Biochemist: The target is a DUF1657 domain-containing protein: MTVQSDLKKALASAQSALGSYSTFAESTQDQSAKQMFQQMAQDMQRHIDQLNSRLSYIEKNNPLNQQ

The starting minibinder is: DDDDDEEVETLRIVATIILHAIANVRRAIVIIARLIQRIAEAAHEDDDDDDVRRRYRRLQRLLRRLRRILRTLRRLAARFRRRIARFALDHQ

Predicted complex (target, then binder):
């Protein structure tokens, strides 16, 4: 399994977690917990951006993808 | 060579991100478990039982979902750790 494939799996997992945290923030009545899930969603979005940046770098440097 | 260095760097970047995500989920689990405990300690009166019961069950489901996310992230971390170790073995 390639590093690119592993990175795509990590990205899919991060996107799923982001969706969950957004749903948890919407469904909790406790304001402190709501703020926590909102922060977790923001942190996960930053991680997704980092993963996407690295994936773009790998794809540009892969001869099969430079068409 | 340079390709091997880039591959290992990618694996390390992703592993670091996963560890940060694990830490965040672990903190959330503690916070939600404490909230559940406080609700359970306060829920000995009858006057609002259905609302308290629904809130309690909702938080229990949330905790279960957080633990599932944690298990998924831990499996992913282990996968990247094994990939890094395999890479080092192949390049001895």
């Amino acid at each position: 399994m390639t590093v690119q494939s592993d990175l795509k799996k990590a990205l899919a997992s991060a996107q799923s977690a982001l969706g969950s945290y957004s749903t948890f923030a919407e469904s909790t009545q406790d304001q402190s917990a709501k703020q926590m899930f909102q922060q977790m969603a923001q942190d996960m979005q930053r991680h997704i951006d980092q993963l996407n940046s690295r994936l773009s770098y790998i794809e540009k440097n892969n001869p099969l993808n430079q068409q | 060579d340079d390709d091997d260095d880039e591959e290992v760097e990618t694996l390390r970047i992703v592993a670091t991100i996963i560890l940060h995500a694990i830490a965040n989920v672990r903190r959330a689990i503690v916070i939600i478990a404490r909230l559940i405990q406080r609700i359970a300690e306060a829920a000995h009166e009858d006057d609002d039982d259905d609302d308290v019961r629904r809130r309690y069950r909702r938080l229990q489901r949330l905790l279960r979902r957080l633990r599932r996310i944690l298990r998924t992230l831990r499996r992913l971390a282990a996968r990247f750790r094994r990939r890094i170790a395999r890479f080092a073995l192949d390049h001895q």

All structures and binding outcomes here are computed predictions, not measurements.

What happens when the binder takes Leu76→Ile and Arg79→Asp?

Structural biologist: Both sit in binder helix 2, where Leu76 rests on target Ala10, and Arg79 touches target Met1 and forms a salt bridge with Asp6. The pair is inferior by the score, so the starting design remains the incumbent. Ile76 only grazes target Ser13, while Asp79 pairs with target Lys9. Relieving the repulsion from that lysine apparently cannot repay the lost contacts.

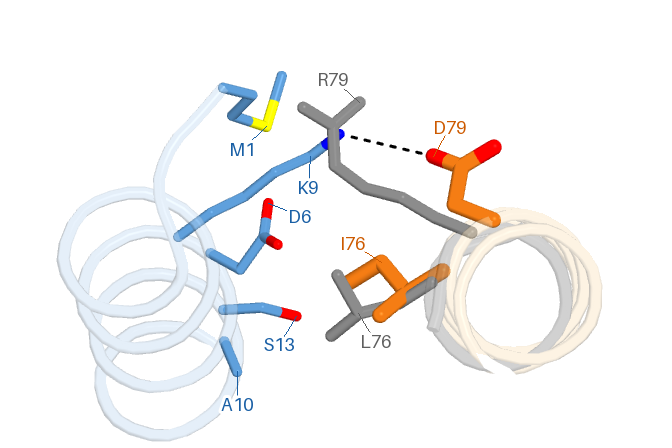
Binder Leu76→Ile and Arg79→Asp near target Asp6, Lys9 and Ala10, with old side chains gray, new ones orange and target residues blue. Only one of the repeated predictions is pictured each time, with dashes for its possible hydrogen bonds; the text follows the consensus of the predictions, so the two can differ.

Biochemist: What about Val14→Leu with Leu66→Arg?

Structural biologist: Val14, in binder helix 1, meets target Leu51, and Leu66 lies against target Phe24 and Phe37. Predicted affinity falls sharply. The binder shifts, bringing Leu14 to target Leu7 and Arg54, and Arg66 to target Ala17 and Phe24. A charge in that aromatic patch may be costly, though neither substitution is tested alone.

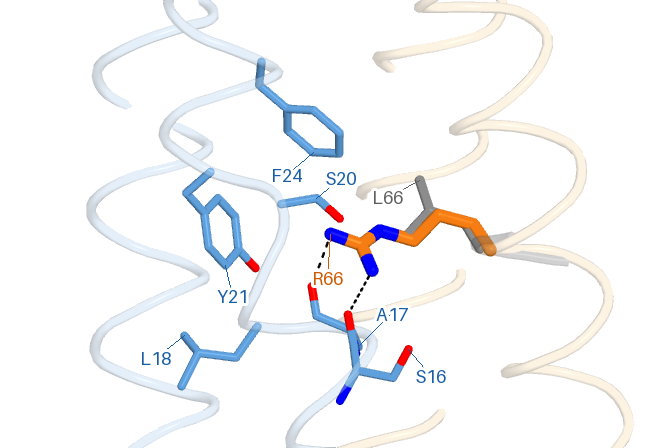
Binder Leu66→Arg near target Ala17 and Phe24, with the old binder overlaid on the new pose.

Biochemist: And Ile69→Ser with Arg79→Gln?

Structural biologist: Ile69 leans on target Phe24, and Arg79 pairs with target Asp6. This step underperforms badly in silico. Neither replacement keeps a stable contact, so the binder probably pays for losing both hydrophobic packing and a salt bridge.

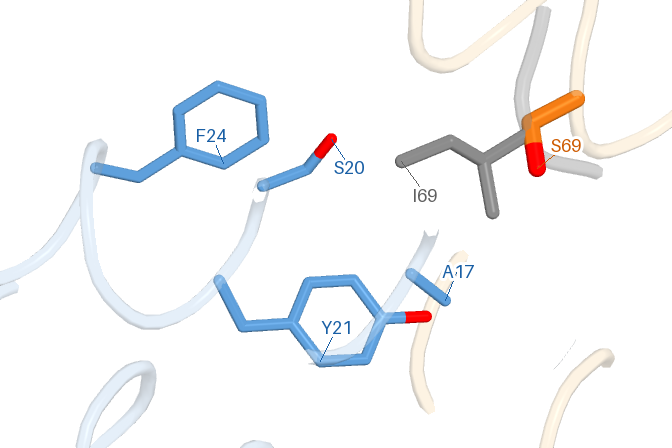
Binder Ile69→Ser near target Ala17 and Phe24.

Biochemist: How does Leu62→Arg fare alone?

Structural biologist: Leu62, in helix 2, contacts target Phe24 and Phe37. The substitution is predicted to be helpful and enters the incumbent. Arg62 still lies against target Phe24 and adds hydrogen bonds to Ser27 and Thr28. Arginine seems to suit the rim of this patch, where its stem can cover the ring while its tip reaches hydroxyl groups.

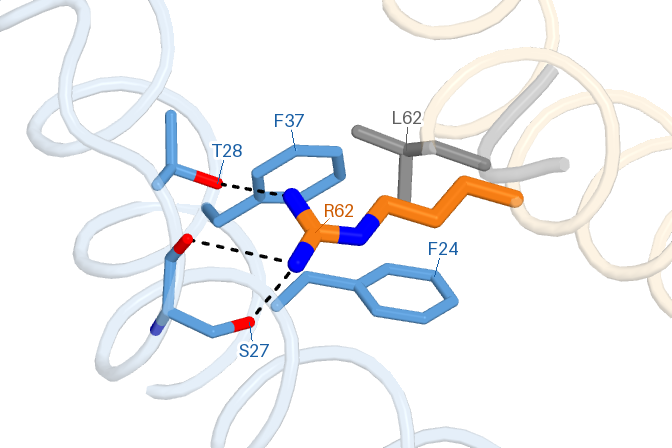
Binder Leu62→Arg among target Phe24, Ser27, Thr28 and Phe37.

Biochemist: On that background, what do Leu35→Ile and Ile69→Ser do?

Structural biologist: Leu35, in helix 1, brushes target Asp30 and Ala33, and Ile69 now sits on target Ala17. The result is far inferior by the score. Neither new residue engages the target steadily. Two large losses share Ser69, suggesting that this position needs hydrophobic bulk, although each involves another substitution.

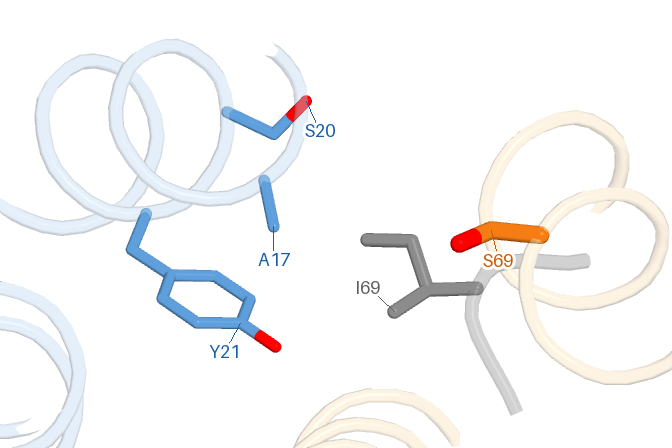
Binder Ile69→Ser beside target Ala17, Ser20 and Tyr21.

Biochemist: What of Arg55→Leu and Leu76→Phe?

Structural biologist: Arg55, in helix 2, just reaches target Asp30, while Leu76 covers target Lys9 and Ala10. Predicted affinity is about level, and the incumbent stays. Leu55 finds no lasting partner, and Phe76 keeps leucine's contacts while adding target Asp6. There appears to be room for a ring, but little reward.

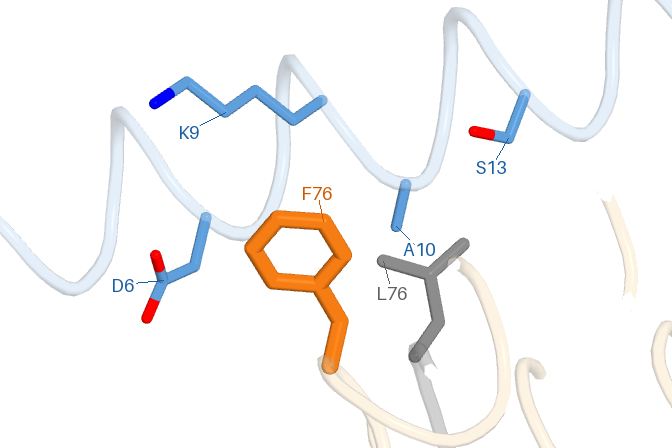
Binder Leu76→Phe near target Asp6, Lys9 and Ala10.

Biochemist: And Leu76→Gln by itself?

Structural biologist: Replacing that same leucine over target Lys9 and Ala10 is predicted to be harmless, though the change is not kept. Gln76 holds on to target Ala10 and hydrogen-bonds to Ser13, perhaps trading some packing for a polar contact of similar worth.

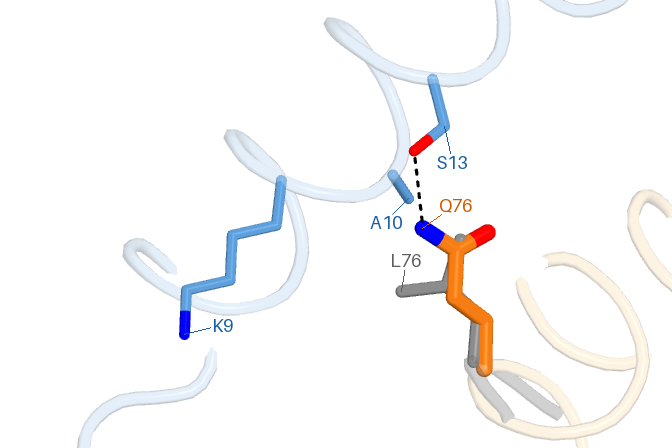
Binder Leu76→Gln near target Lys9, Ala10 and Ser13.

Biochemist: What follows from Asn24→Pro and Arg83→Leu?

Structural biologist: Asn24, in helix 1, touches target Met40 and hydrogen-bonds to Asp43. Arg83, in helix 2, engages the target's Thr2 backbone, Val3 and, through a salt bridge, Asp6. Together the substitutions are predicted to be very harmful. Pro24 contacts target Tyr21 instead, and Leu83 merely skims target Val3. Proline probably strains the helix, and leucine cannot replace arginine's polar bonds.

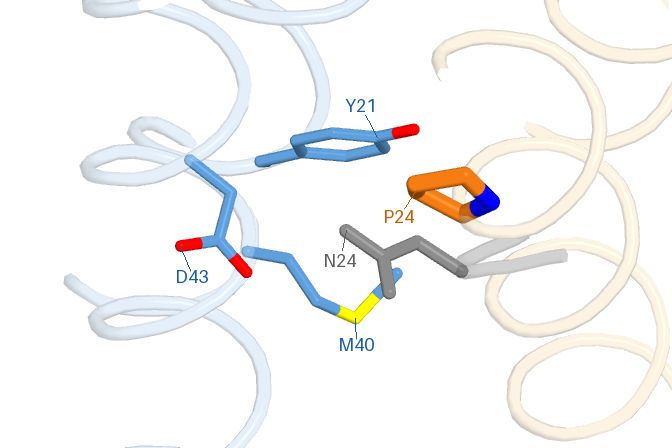
Binder Asn24→Pro near target Tyr21, Met40 and Asp43.

Biochemist: How about Asn24→Met with Leu66→Val?

Structural biologist: Asn24 has its hydrogen bond to target Asp43, and Leu66 nestles among target Tyr21, Phe24 and Phe37. Predicted affinity falls. Met24 lies along target Met40, Asp43 and Met44 without that bond, while Val66 scarcely reaches target Ser20 and Phe24. Either the missing amide or valine's shorter reach could be responsible.

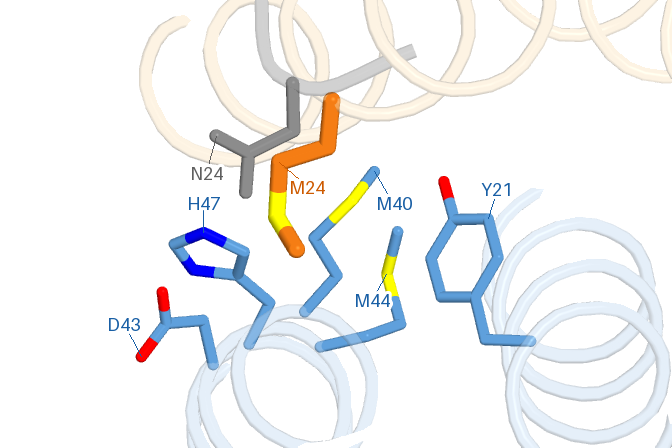
Binder Asn24→Met among target Tyr21, Met40, Asp43 and Met44.

Biochemist: And Arg65→Leu with Arg83→Gln?

Structural biologist: Arg65, in helix 2, rests on target Phe24, and Arg83 holds target Thr2, Val3 and Asp6. In silico, this pair underperforms by a wide margin. Leu65 preserves the ring contact, but Gln83 is left just brushing target Met1. That points to position 83 as the likelier cause, without isolating it.

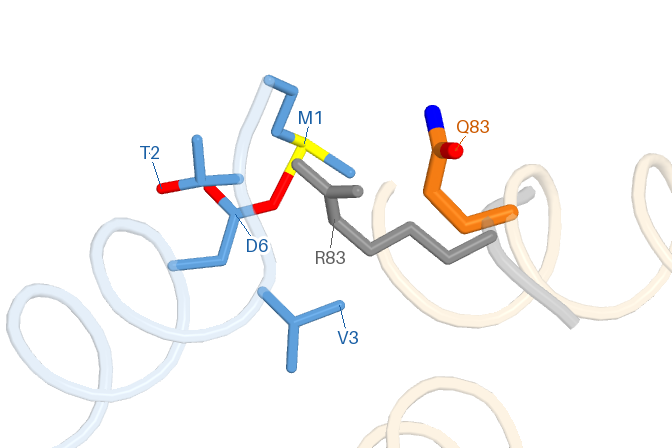
Binder Arg83→Gln near target Met1, Thr2, Val3 and Asp6.

Biochemist: What do Leu35→Arg and Arg62→Val give?

Structural biologist: Leu35 lightly touches target Asp30 and Ala33, while Arg62 spans target Phe24, Ser27 and Thr28. The step is comparable by the score, so the incumbent stands. Arg35 forms a salt bridge with target Asp30 and a hydrogen bond to Ser32, and Val62 meets target Phe24 and Phe37. These gains may offset the hydrogen bonds lost with Arg62.

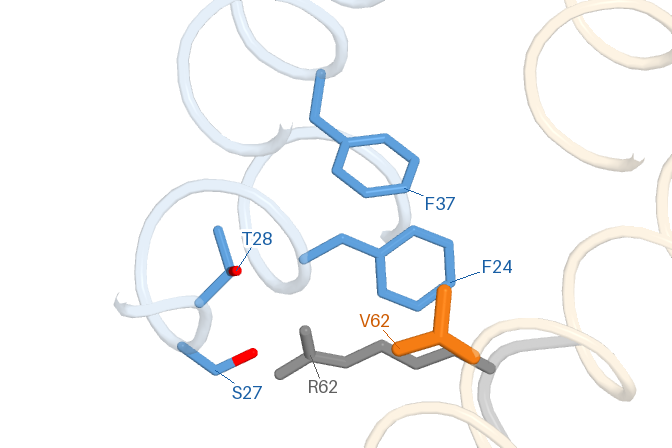
Binder Arg62→Val among target Phe24, Ser27, Thr28 and Phe37.

Biochemist: What about Ala21→Ile and Arg68→Phe?

Structural biologist: Ala21, in helix 1, hardly reaches target Met44 and His47, and Arg68, in helix 2, has no regular target partner. Predicted affinity rises, and both substitutions join the incumbent. Ile21 fits among target Ala14, Met44, His47 and Leu51, plausibly filling space that alanine leaves empty. Phe68 makes no steady contact, but a contribution from it cannot be excluded.

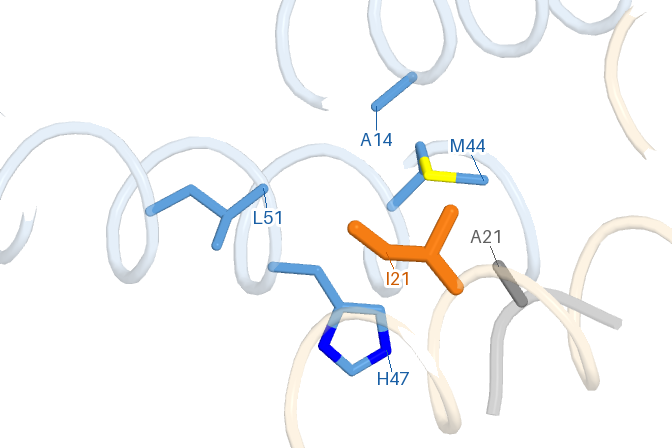
Binder Ala21→Ile among target Ala14, Met44, His47 and Leu51.

Biochemist: From there, how do Leu11→Val and Leu76→Ile fare?

Structural biologist: Leu11, in helix 1, contacts target Val3 and Leu64, and Leu76 covers target Asp6, Lys9 and Ala10. The pair roughly ties in silico and is set aside. Val11 only grazes target Val3, while Ile76 keeps leucine's partners. The packing at position 11 therefore looks dispensable.

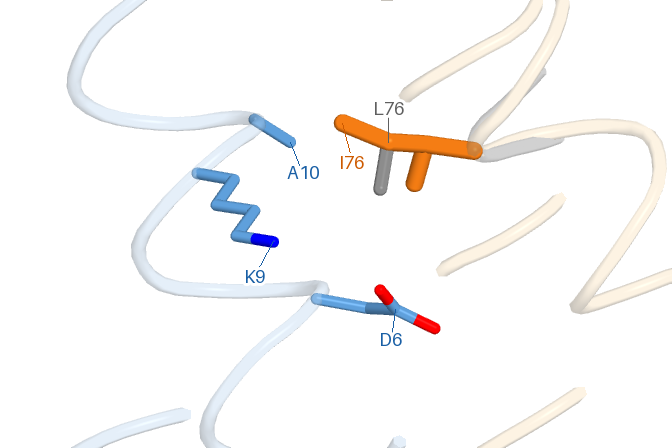
Binder Leu76→Ile beside target Asp6, Lys9 and Ala10.

Biochemist: And Arg65→Gln?

Structural biologist: In this incumbent, Arg65 only skims target Ser20. Predicted affinity hardly moves, and arginine stays. Gln65 is similarly loose beside target Ser16 and Ser20, as would be expected of a peripheral position.

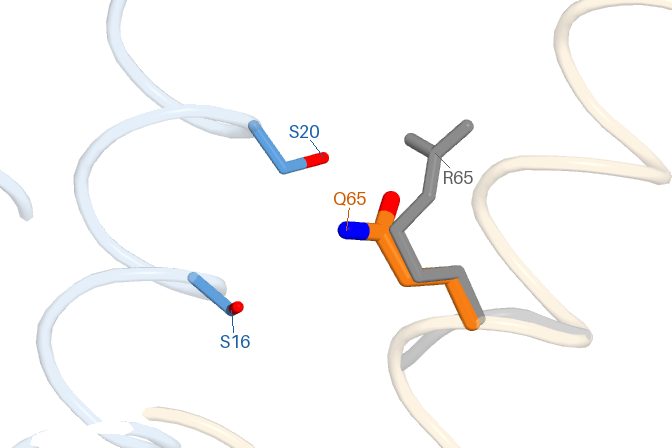
Binder Arg65→Gln near target Ser16 and Ser20.

Biochemist: What does Asn24→Phe do?

Structural biologist: Asn24 now hydrogen-bonds to target Tyr21 and the Met40 backbone, and touches Met44. The substitution is predicted to be strongly harmful. Phe24 lies against target Asp43 and His47 without those bonds, and binder Arg62 also loses hydrogen bonds to target Ser20 and Thr23. A small polar side chain seems to fit best here, consistent with the proline and methionine steps.

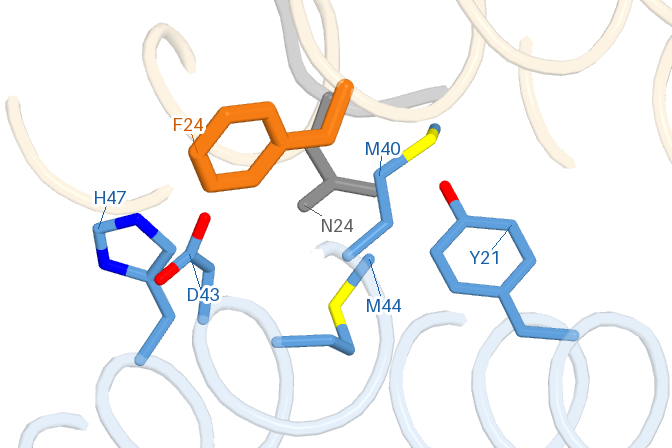
Binder Asn24→Phe among target Tyr21, Met40, Asp43 and His47.

Biochemist: How about Thr72→Ile with Arg83→Trp?

Structural biologist: Thr72, in helix 2, brushes target Ser13. Arg83 bonds to the target's Met1 and Thr2 backbone, touches Val3 and pairs with Asp6. By the score there is little difference, so neither is adopted. Ile72 remains marginal, while Trp83 covers target Met1, Thr2 and Val3 and hydrogen-bonds to Asp6. Reach and a hydrogen-bond donor may matter more here than charge, which would also fit the leucine and glutamine results.

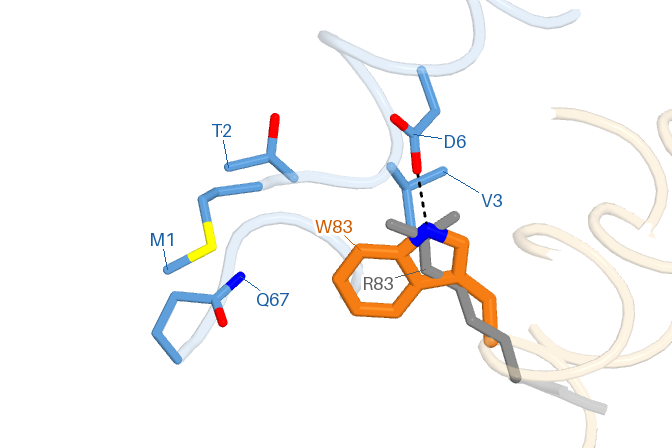
Binder Arg83→Trp near target Met1, Thr2, Val3 and Asp6.

Biochemist: And Glu6→Tyr with Ile13→Tyr?

Structural biologist: In helix 1, Glu6 hydrogen-bonds to target Tyr57, and Ile13 lies along target Arg54. The pair is predicted to be harmless but does not displace the incumbent. Tyr6 rests on target Tyr57, and Tyr13 on target Gln50 and Arg54, while binder Ile21 loses target Leu51. The gains and losses may cancel.

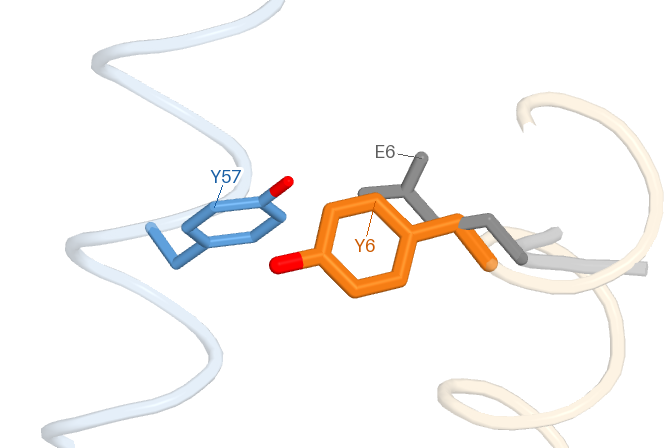
Binder Glu6→Tyr beside target Tyr57.

Biochemist: What happens with Ile18→Met?

Structural biologist: Ile18, in helix 1, touches target Ala10. Predicted affinity is essentially unchanged, and isoleucine stays. Met18 makes the same contact, so either hydrophobic shape appears to serve.

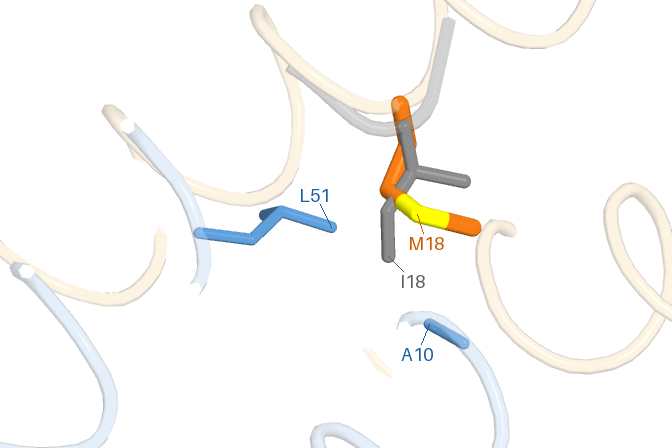
Binder Ile18→Met near target Ala10 and Leu51.

Biochemist: Which design comes out best overall?

Structural biologist: The one carrying Ala21→Ile, Leu62→Arg and Arg68→Phe, which has a confidently modelled interface and is far superior to the start by the score: DDDDDEEVETLRIVATIILHIIANVRRAIVIIARLIQRIAEAAHEDDDDDDVRRRYRRLQRRLRRLRFILRTLRRLAARFRRRIARFALDHQ

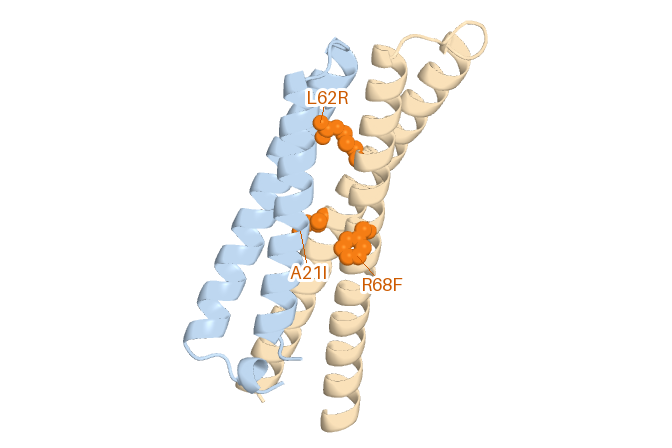
The whole final complex, with the target pale blue, the binder pale orange and side chains that differ from the start as orange spheres.

Biochemist: What does this target want from a binder?

Structural biologist: The predictions favor two helices presenting a hydrophobic face with a few well-placed polar groups. On helix 1, they favor the design with isoleucine at 21, facing target Met44, His47 and Leu51, and asparagine at 24, bonding to target Tyr21 and the Met40 backbone. On helix 2, they favor leucine at 66 and isoleucine at 69 near target Ala17, arginine at 62 to cover target Phe24 and reach nearby polar groups, and a long hydrogen-bond donor at 83 for target Asp6. Of these, only positions 24 and 62 are tested alone.

Binder positions 11, 18, 65 and 76 tolerate some change without predicted gain. The predictions argue against replacing Asn24 with proline or a large hydrophobic residue. More tentatively, because the substitutions come in pairs, they also disfavor charging or shortening 66, putting serine at 69, shortening 83 and giving up Arg79's salt bridge to target Asp6.